# Side-chain swaps in a minibinder against FabZ

The target was FabZ from Planctomycetota, a 3-hydroxyacyl-[acyl-carrier-protein] dehydratase of bacterial fatty acid synthesis.

Target sequence: MKFILVDRITELEPGRRIVAHKALSLAEEYLADHFPRFPVLPGVLMLEAMVQSAAWLVRASLDFAPSLIVLREARNVTYKSFVAPGQILTIEAACKEMNGEMSVFSARGHVGPREMLKGQITLRHLNLTDTDPAYAENDARLRARMRNLFDLLYKTSPVGATAASGS

The site on the target comprised a stretch of mostly strand from L71 to Y79, a helix from G43 to E48, and loops bearing H34, F35, P42 and F82.

The 63-residue starting binder: DLIERIRKVAEAQGFSLKVLSEDKVEFIRGEFRLEINIEMFKKTDEKRLFLDNDIKHIRPLFQ

Backbone model:
């Protein structure tokens, strides 16, 4: 996966909702061209961060059954402000519909109290074997890779846990 | 002017552009649909930024 935008998953309720983060660093290579005198996260990458967050909710909810998840449709995508280096885009996606083949989300992104974008996202859930049964092992490798990456992004203790030692 | 600029860049990237209203456009390629409200870009100096770079990066990405 070439564009891993989600840096951390902070909340996840299978079948229902996810909260994730994209931290923007000036070190990200695409900012050199967007824009030399005022670097900002491209709008399409803000959308992609919402898509990746929703896709993580799908994978976790379906026990990684789909190997591939693609954006089929986005509706009413509305941009409100730019995200600059040093800021964290917090993404919330709420599931409106989910089955084995597709899902629909209401999603938004914010920096602190300020909303940066929102939209409705429709995802398609796929396996390579949907087109050619010979790719079953490729699907299994993709699922395993996604499980490993998910474990890196979502550590269940720090966000949902309160320090027990004084309470 | 803004819509025709968006159309030119969209078509160069292999999308067709459907104008849904004065404030909404839809990028279409195959079954992929992306509907964007462009009102912010009409009201701000940022409309050039949207046209030249964001459109070039629109893709139906795998996850």
């Amino acid at each position: 996966m070439k564009f891993i935008l989600v840096d951390r998953i902070t909340e996840l309720e299978p079948g229902r909702r996810i909260v994730a983060h994209k931290a923007l660093s000036l070190a990200e290579e695409y900012l050199a061209d967007h824009f030399p005198r005022f670097p900002v996260l491209p709008g399409v990458l803000m959308l992609e961060a919402m898509v990746q967050s929703a896709a993580w909710l799908v994978r976790a909810s379906l026990d990684f059954a789909p190997s591939l998840i693609v954006l089929r449709e986005a509706r009413n995508v509305t941009y409100k402000s730019f995200v600059a280096p040093g800021q964290i885009l917090t993404i919330e996606a709420a599931c409106k519909e989910m089955n084995g083949e597709m899902s629909v989300f209401s999603a938004r992104g914010h920096v602190g109290p300020r909303e940066m974008l929102k939209g409705q996202i429709t995802l398609r859930h796929l396996n390579l074997t949907d087109t050619d049964p010979a790719y079953a092992e490729n699907d299994a490798r993709l699922r395993a890779r996604m499980r490993n990456l998910f474990d890196l992004l979502y550590k269940t203790s720090p966000v949902g846990a309160t320090a027990a030692s004084g309470s | 002017d803004l819509i025709e600029r968006i159309r030119k860049v969209a078509e160069a990237q292999g999308f067709s552009l459907k104008v849904l209203s004065e404030d909404k456009v839809e990028f279409i390629r195959g079954e992929f649909r992306l509907e964007i409200n462009i009102e912010m870009f009409k009201k701000t100096d940022e409309k050039r930024l949207f046209l030249d770079n964001d459109i070039k990066h629109i893709r139906p990405l795998f996850q």

Binder residues 32 to 37 lay along the target strand, pairing through backbone hydrogen bonds, while the binder's third helix faced the target helix and loops. Each round applied one or more swaps to the running best. All structures, and all judgments of whether binding rose, fell or held, were computed rather than measured.

## Round 1: R to Q at position 33, L to Y at position 34

Binder R33 paired with the backbone of target R72 and A74 and touched E73; binder L34 rested on target L47. When both swaps were applied, predicted binding went down.

Q33 kept the pairing and hydrogen-bonded to target R75, while Y34 reached target V44, V77 and Y79 as well as L47. However, binder E31 lost some contact with target R72, so fitting the larger ring may have disturbed the strand.

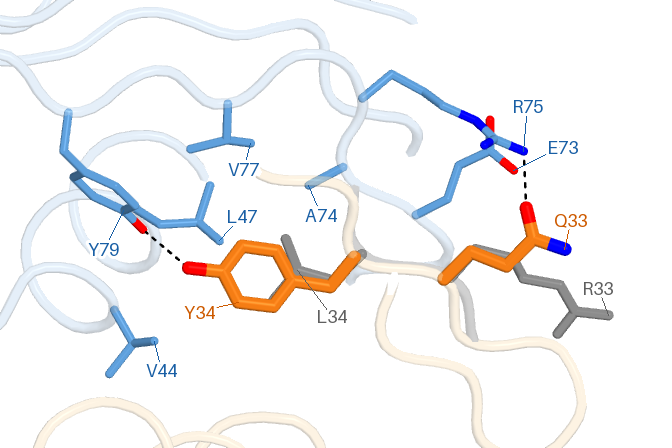
R to Q at position 33 and L to Y at position 34 near target L47, R75 and Y79, with old side chains gray, new ones orange and target residues blue. Each close-up shows one of several predicted models, with close polar atoms joined by dashes; the discussion ignores those that don't recur across predictions.

## Round 2: I to W at position 58

Binder I58, in the third helix, leaned on target V44. Once the swap was made, the modelled interaction was preserved at about the level of the running best.

W58 still met target V44, but the pose shifted, trading some contacts for others. The added bulk apparently bought nothing and was not kept.

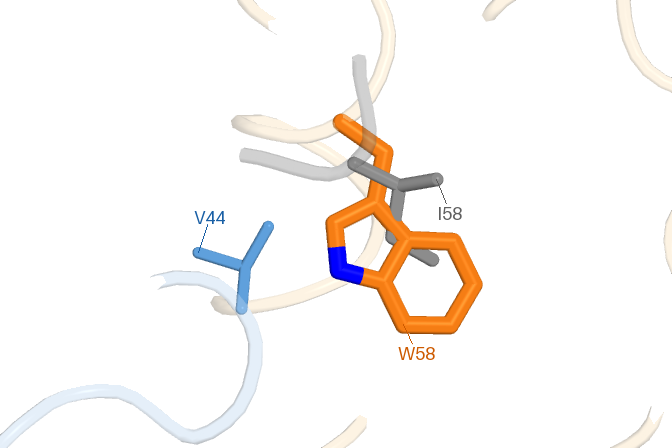
I to W at position 58, beside target V44.

## Round 3: K to A at position 24

Binder K24, in the second strand, only grazed target N76. The swap rendered the binder neither more nor less potent in the prediction.

A24 made no lasting target contact, suggesting that the lysine had contributed little. The starting design remained the running best.

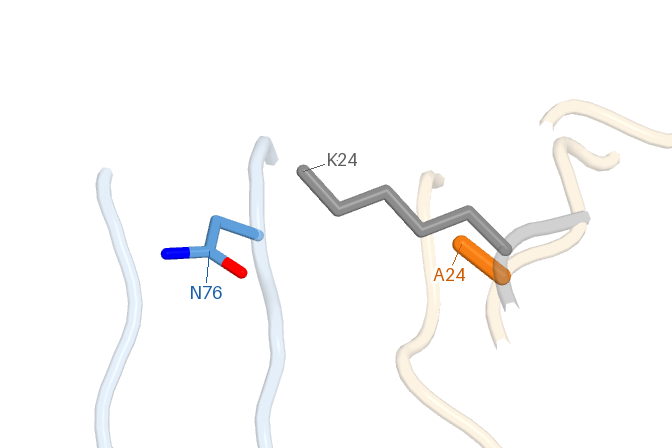
K to A at position 24, beside target N76.

## Round 4: N to E at position 37, F to N at position 62

Binder N37 paired with the backbone of target V77 and touched T78; binder F62 lay against target V70. The variant's predicted affinity, set against the running best, came out far behind.

No reliable bound arrangement emerged, so contacts could not explain the drop or assign it to either swap.

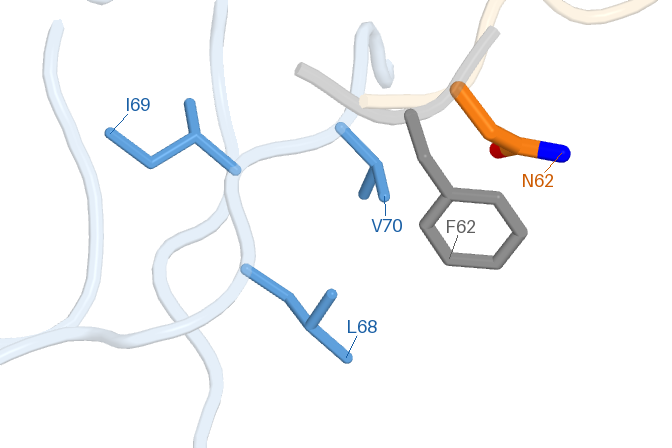
F to N at position 62, with target L68, I69 and V70.

## Round 5: E to Q at position 31

Binder loop residue E31 held target R72 through packing, a backbone hydrogen bond and a salt bridge. The computed call: no real difference.

Q31 replaced the salt bridge with a hydrogen bond as the pose shifted. A neutral polar partner seemed to serve that arginine about equally well, and the swap was not kept.

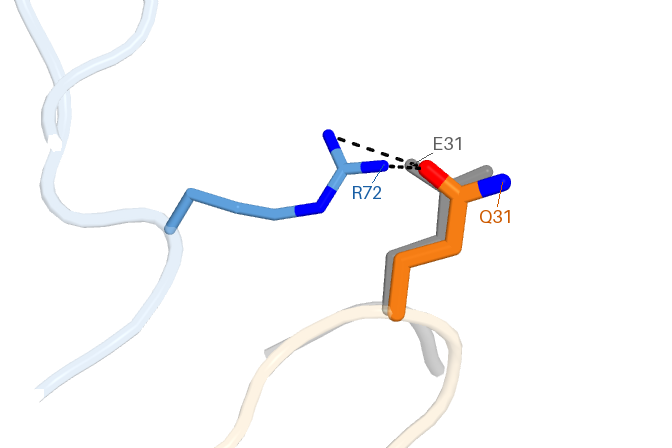
E to Q at position 31, beside target R72.

## Round 6: E to R at position 26, F to L at 32, L to Y at 34, L to R at 61

Binder E26 formed a salt bridge with target R75, while binder F32, L34 and L61 touched target L71, L47 and E48, respectively. Basically, these swaps pushed predicted binding downward.

R26 lost the bridge, perhaps repelled by a like charge, and R61 only skimmed the target. L32 still met target L71. Y34 again hydrogen-bonded to target Y79, a reminder that added contacts need not improve a design.

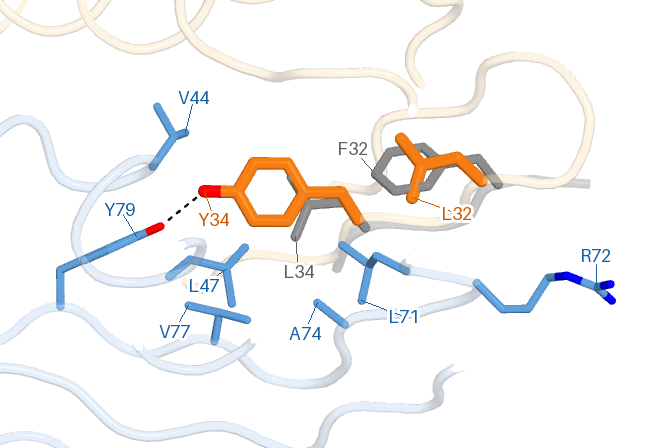
L to Y at position 34 and F to L at position 32, with target L47, L71 and Y79.

## Round 7: H to R at position 57

Binder H57, in the third helix, sat against target V44. With the swap applied, predicted binding went up sharply, giving a new running best.

R57 covered target P42 as well as V44. Nearby, binder F50 gained target H34 and V40, and binder K47 replaced E46 against target F82. Arginine's long side chain probably helped seat the helix by lying across this patch, as it formed no salt bridge to the target.

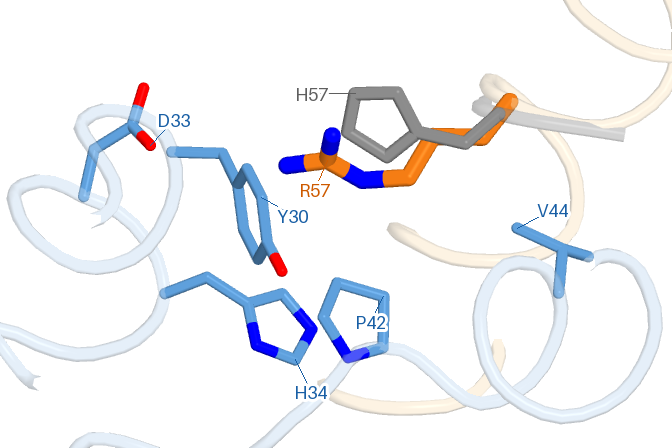
H to R at position 57, with target H34, P42 and V44.

## Round 8: E to Y at position 26, F to R at position 62

Binder E26 bridged to target R75, and binder F62 now nestled among target V44, L47, E48 and L71. Once the swaps were made, the modelled interaction was severely undermined.

Y26 hydrogen-bonded to target E73, R62 moved to target V70, and target R75 lost both its salt bridges to the binder. Vacating a largely hydrophobic pocket and losing those charge pairs could each have hurt.

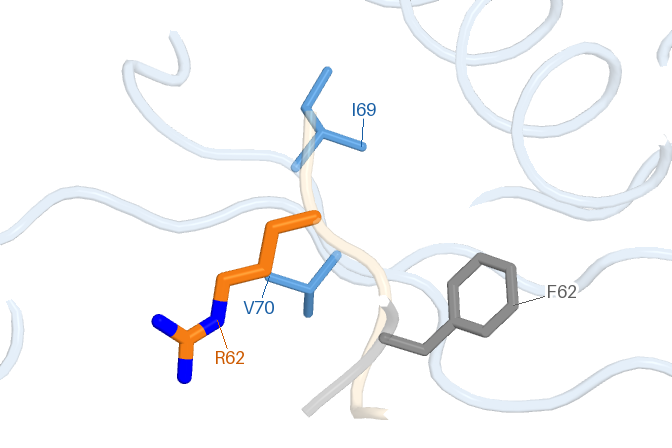
F to R at position 62 near target I69 and V70, with the old binder laid onto the new pose.

## Round 9: K to L at position 47, F to Y at position 62

Binder K47 touched target F82, and binder F62 filled the pocket beside target E48. The variant's predicted affinity came out about even with the running best, which stayed in place.

L47 kept the contact with target F82, while Y62 touched target L71 and hydrogen-bonded to E48. Retaining an aromatic ring plausibly made that swap tolerable.

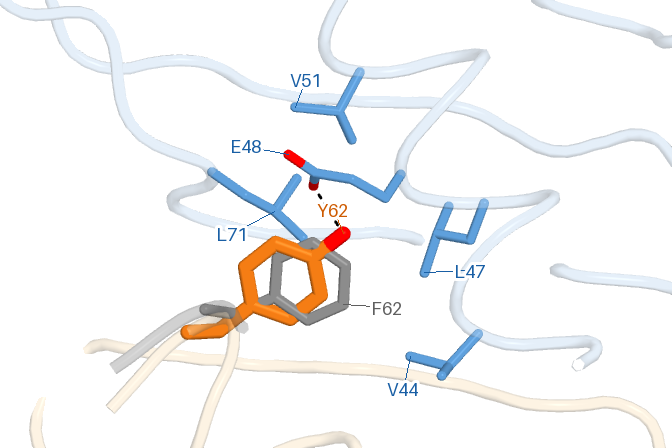
F to Y at position 62, with target V44, L47, E48 and L71.

## Round 10: R to D at position 57

Binder R57 spanned target P42 and V44. The computed call on this swap: far worse.

D57 scarcely reached target V44, and neighboring helix contacts rearranged. Aspartate was probably too short to cover the patch, although its reversed charge may also have mattered.

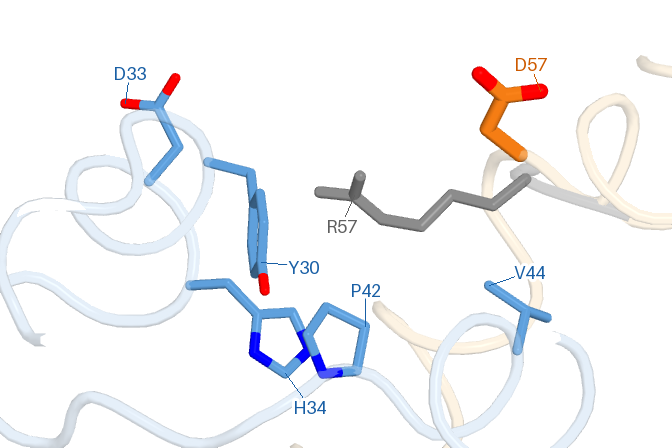
R to D at position 57, with target D33, P42 and V44.

## Round 11: F to M at position 32, D to L at 54, L to M at 61, F to L at 62

Binder D54 hydrogen-bonded to the backbone of target G43 and V44. Binder F32 touched target L71, L61 touched target F3, V44 and L45, and F62 occupied its pocket. Together, the swaps pushed predicted binding steeply downward.

Both methionines kept the earlier contacts, but L54 met target Y79 instead, and L62 retained only target V44. Aspartate can cap the exposed backbone amides at the start of a helix and leucine cannot, which likely contributed.

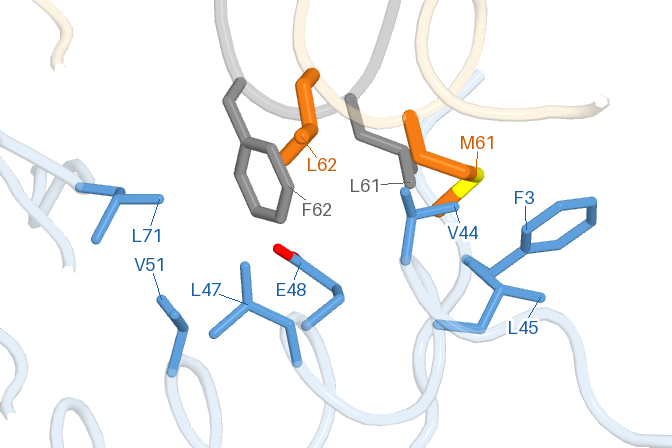
L to M at position 61 and F to L at position 62, with target F3, V44, L45 and L71.

## Round 12: E to K at position 31, E to F at 35, I to V at 36, N to Q at 37

Binder E31 and E35 formed salt bridges with target R72 and R75, respectively. Binder E35 and N37 paired with the target strand, and I36 touched target Y79. When the swaps were applied, predicted binding fell a long way.

The variant had no trustworthy placement on the target. Removing two acids opposite arginines was a possible cause, but there were no contacts to confirm it.

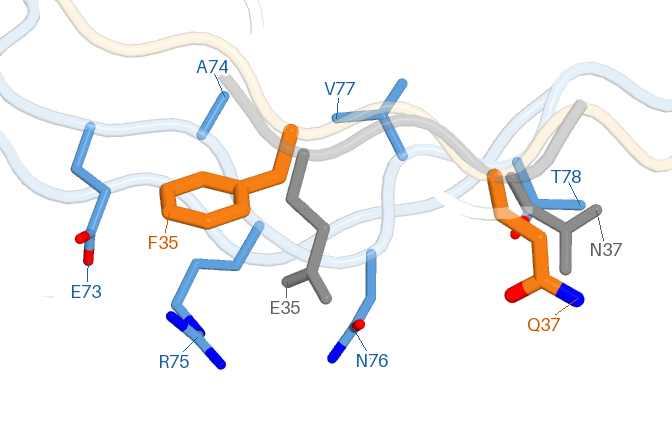
E to F at position 35 and N to Q at position 37, along target E73 to T78.

## Round 13: M to F at position 40, K to R at position 47

Binder M40, in the second helix, lay along target Y79 to F82, and binder K47 also touched target F82. Once the swaps were made, the modelled interaction was strengthened, and both entered the running best.

F40 and R47 kept the same partners, though binder E35 lost its salt bridge. Their flat groups may have fitted this aromatic patch more snugly, but neither swap was tested alone.

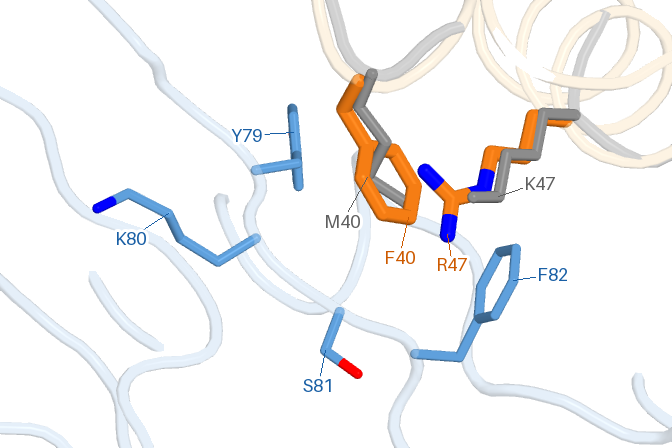
M to F at position 40 and K to R at position 47, with target Y79 to F82.

## Round 14: F to G at position 40, F to Y at 41, D to E at 52, R to H at 57

Binder F40 covered target Y79 to F82, F41 touched target Y79, and R57 spanned target P42 and V44; binder D52 had no stable partner. The swaps rendered the binder far less potent in the prediction.

G40 lost its hold on the target, and H57 reached only target P42. Contacts at binder positions 41 and 52 were unchanged, so lost packing at 40 and 57 seemed the likelier cause.

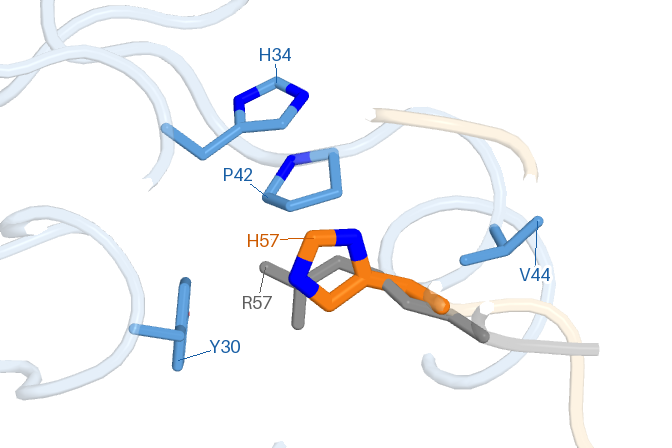
R to H at position 57, with target Y30, H34, P42 and V44.

## Round 15: F to L at position 32, L to S at position 34

Binder F32 rested on target L71, while binder L34 now only brushed target L47, A74 and V77. Set against the running best, the variant's expected affinity came out far behind.

L32 touched target L71 and R72, S34 made only glancing contacts, and binder R57 slipped off target V44. Small, polar serine may have left a hydrophobic space underfilled, though its effect was not isolated.

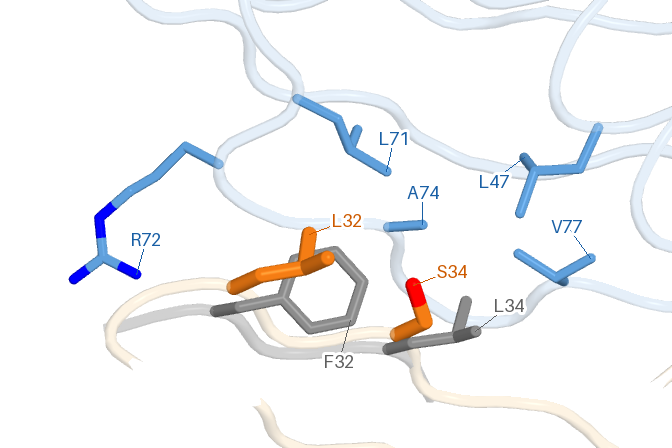
F to L at position 32 and L to S at position 34, with target L47, L71 and A74.

## Round 16: S to E at position 16, D to E at 45, F to M at 50, I to M at 58

Binder S16 and D45 had no persistent target contacts, and I58 grazed target V44. Binder F50 touched target H34, F35, V40, P42, G43 and F82. The computed call: better, and all four swaps were kept.

M50 retained only target F82, M58 still grazed target V44, and neither glutamate engaged the target. Binder E35 regained its bridge to target R75, and binder L34 and F62 gained packing. The interface may have settled more comfortably, but the swapped residues' own contacts did not explain the gain.

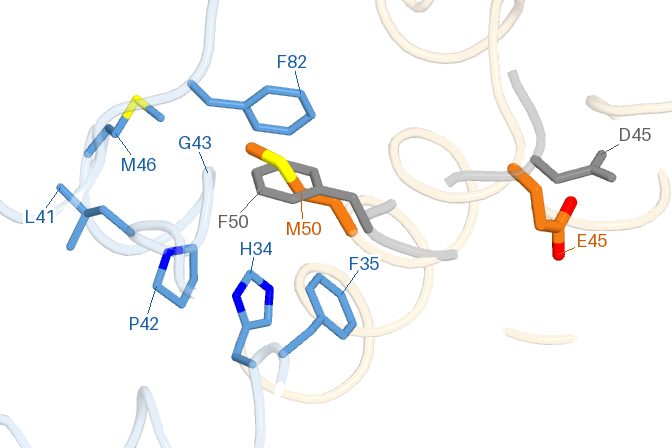
F to M at position 50 and D to E at position 45, with target H34, F35, P42 and F82.

## The best design

The best design combined the swaps of rounds 7, 13 and 16. It was predicted to bind far better than the start, with a confidently modelled interface.

Final sequence: DLIERIRKVAEAQGFELKVLSEDKVEFIRGEFRLEINIEFFKKTEERRLMLDNDIKRMRPLFQ

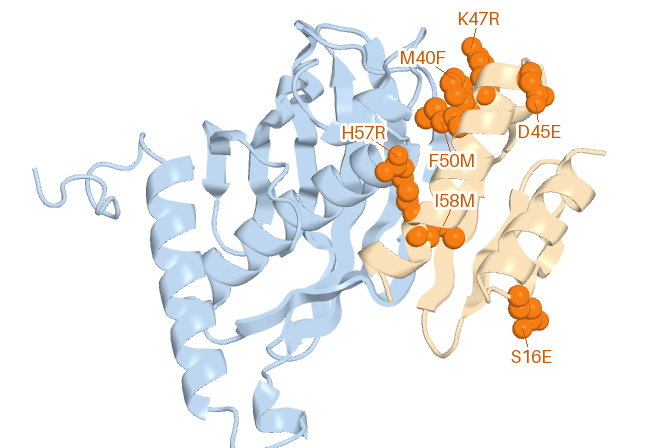
The whole final complex, with the target pale blue, the binder pale orange and side chains that differ from the start as orange spheres.

## What this target wants from a binder

The predictions favored a binder strand paired with the target backbone through positions 33, 35 and 37, with acids at 26 and 35 facing target R75. Glutamate or glutamine served at binder position 31, and phenylalanine at 32 with leucine at 34 was never bettered.

On the binder's third helix, the clearest predicted preference was arginine at 57, across target P42 and V44. Evidence from combined swaps also favored aspartate at 54 to cap the target helix, an aromatic ring at 62 near target L71, and phenylalanine at 40 with arginine at 47 beside target F82. Binder positions 24 and 58 were tolerant.

The predictions argued against shorter residues at binder position 57. Less certainly, because these swaps came in groups, they disfavored tyrosine or serine at 34, glycine at 40, leucine at 54, nonaromatic residues at 62, replacing N37, and removing the acids opposite target R75.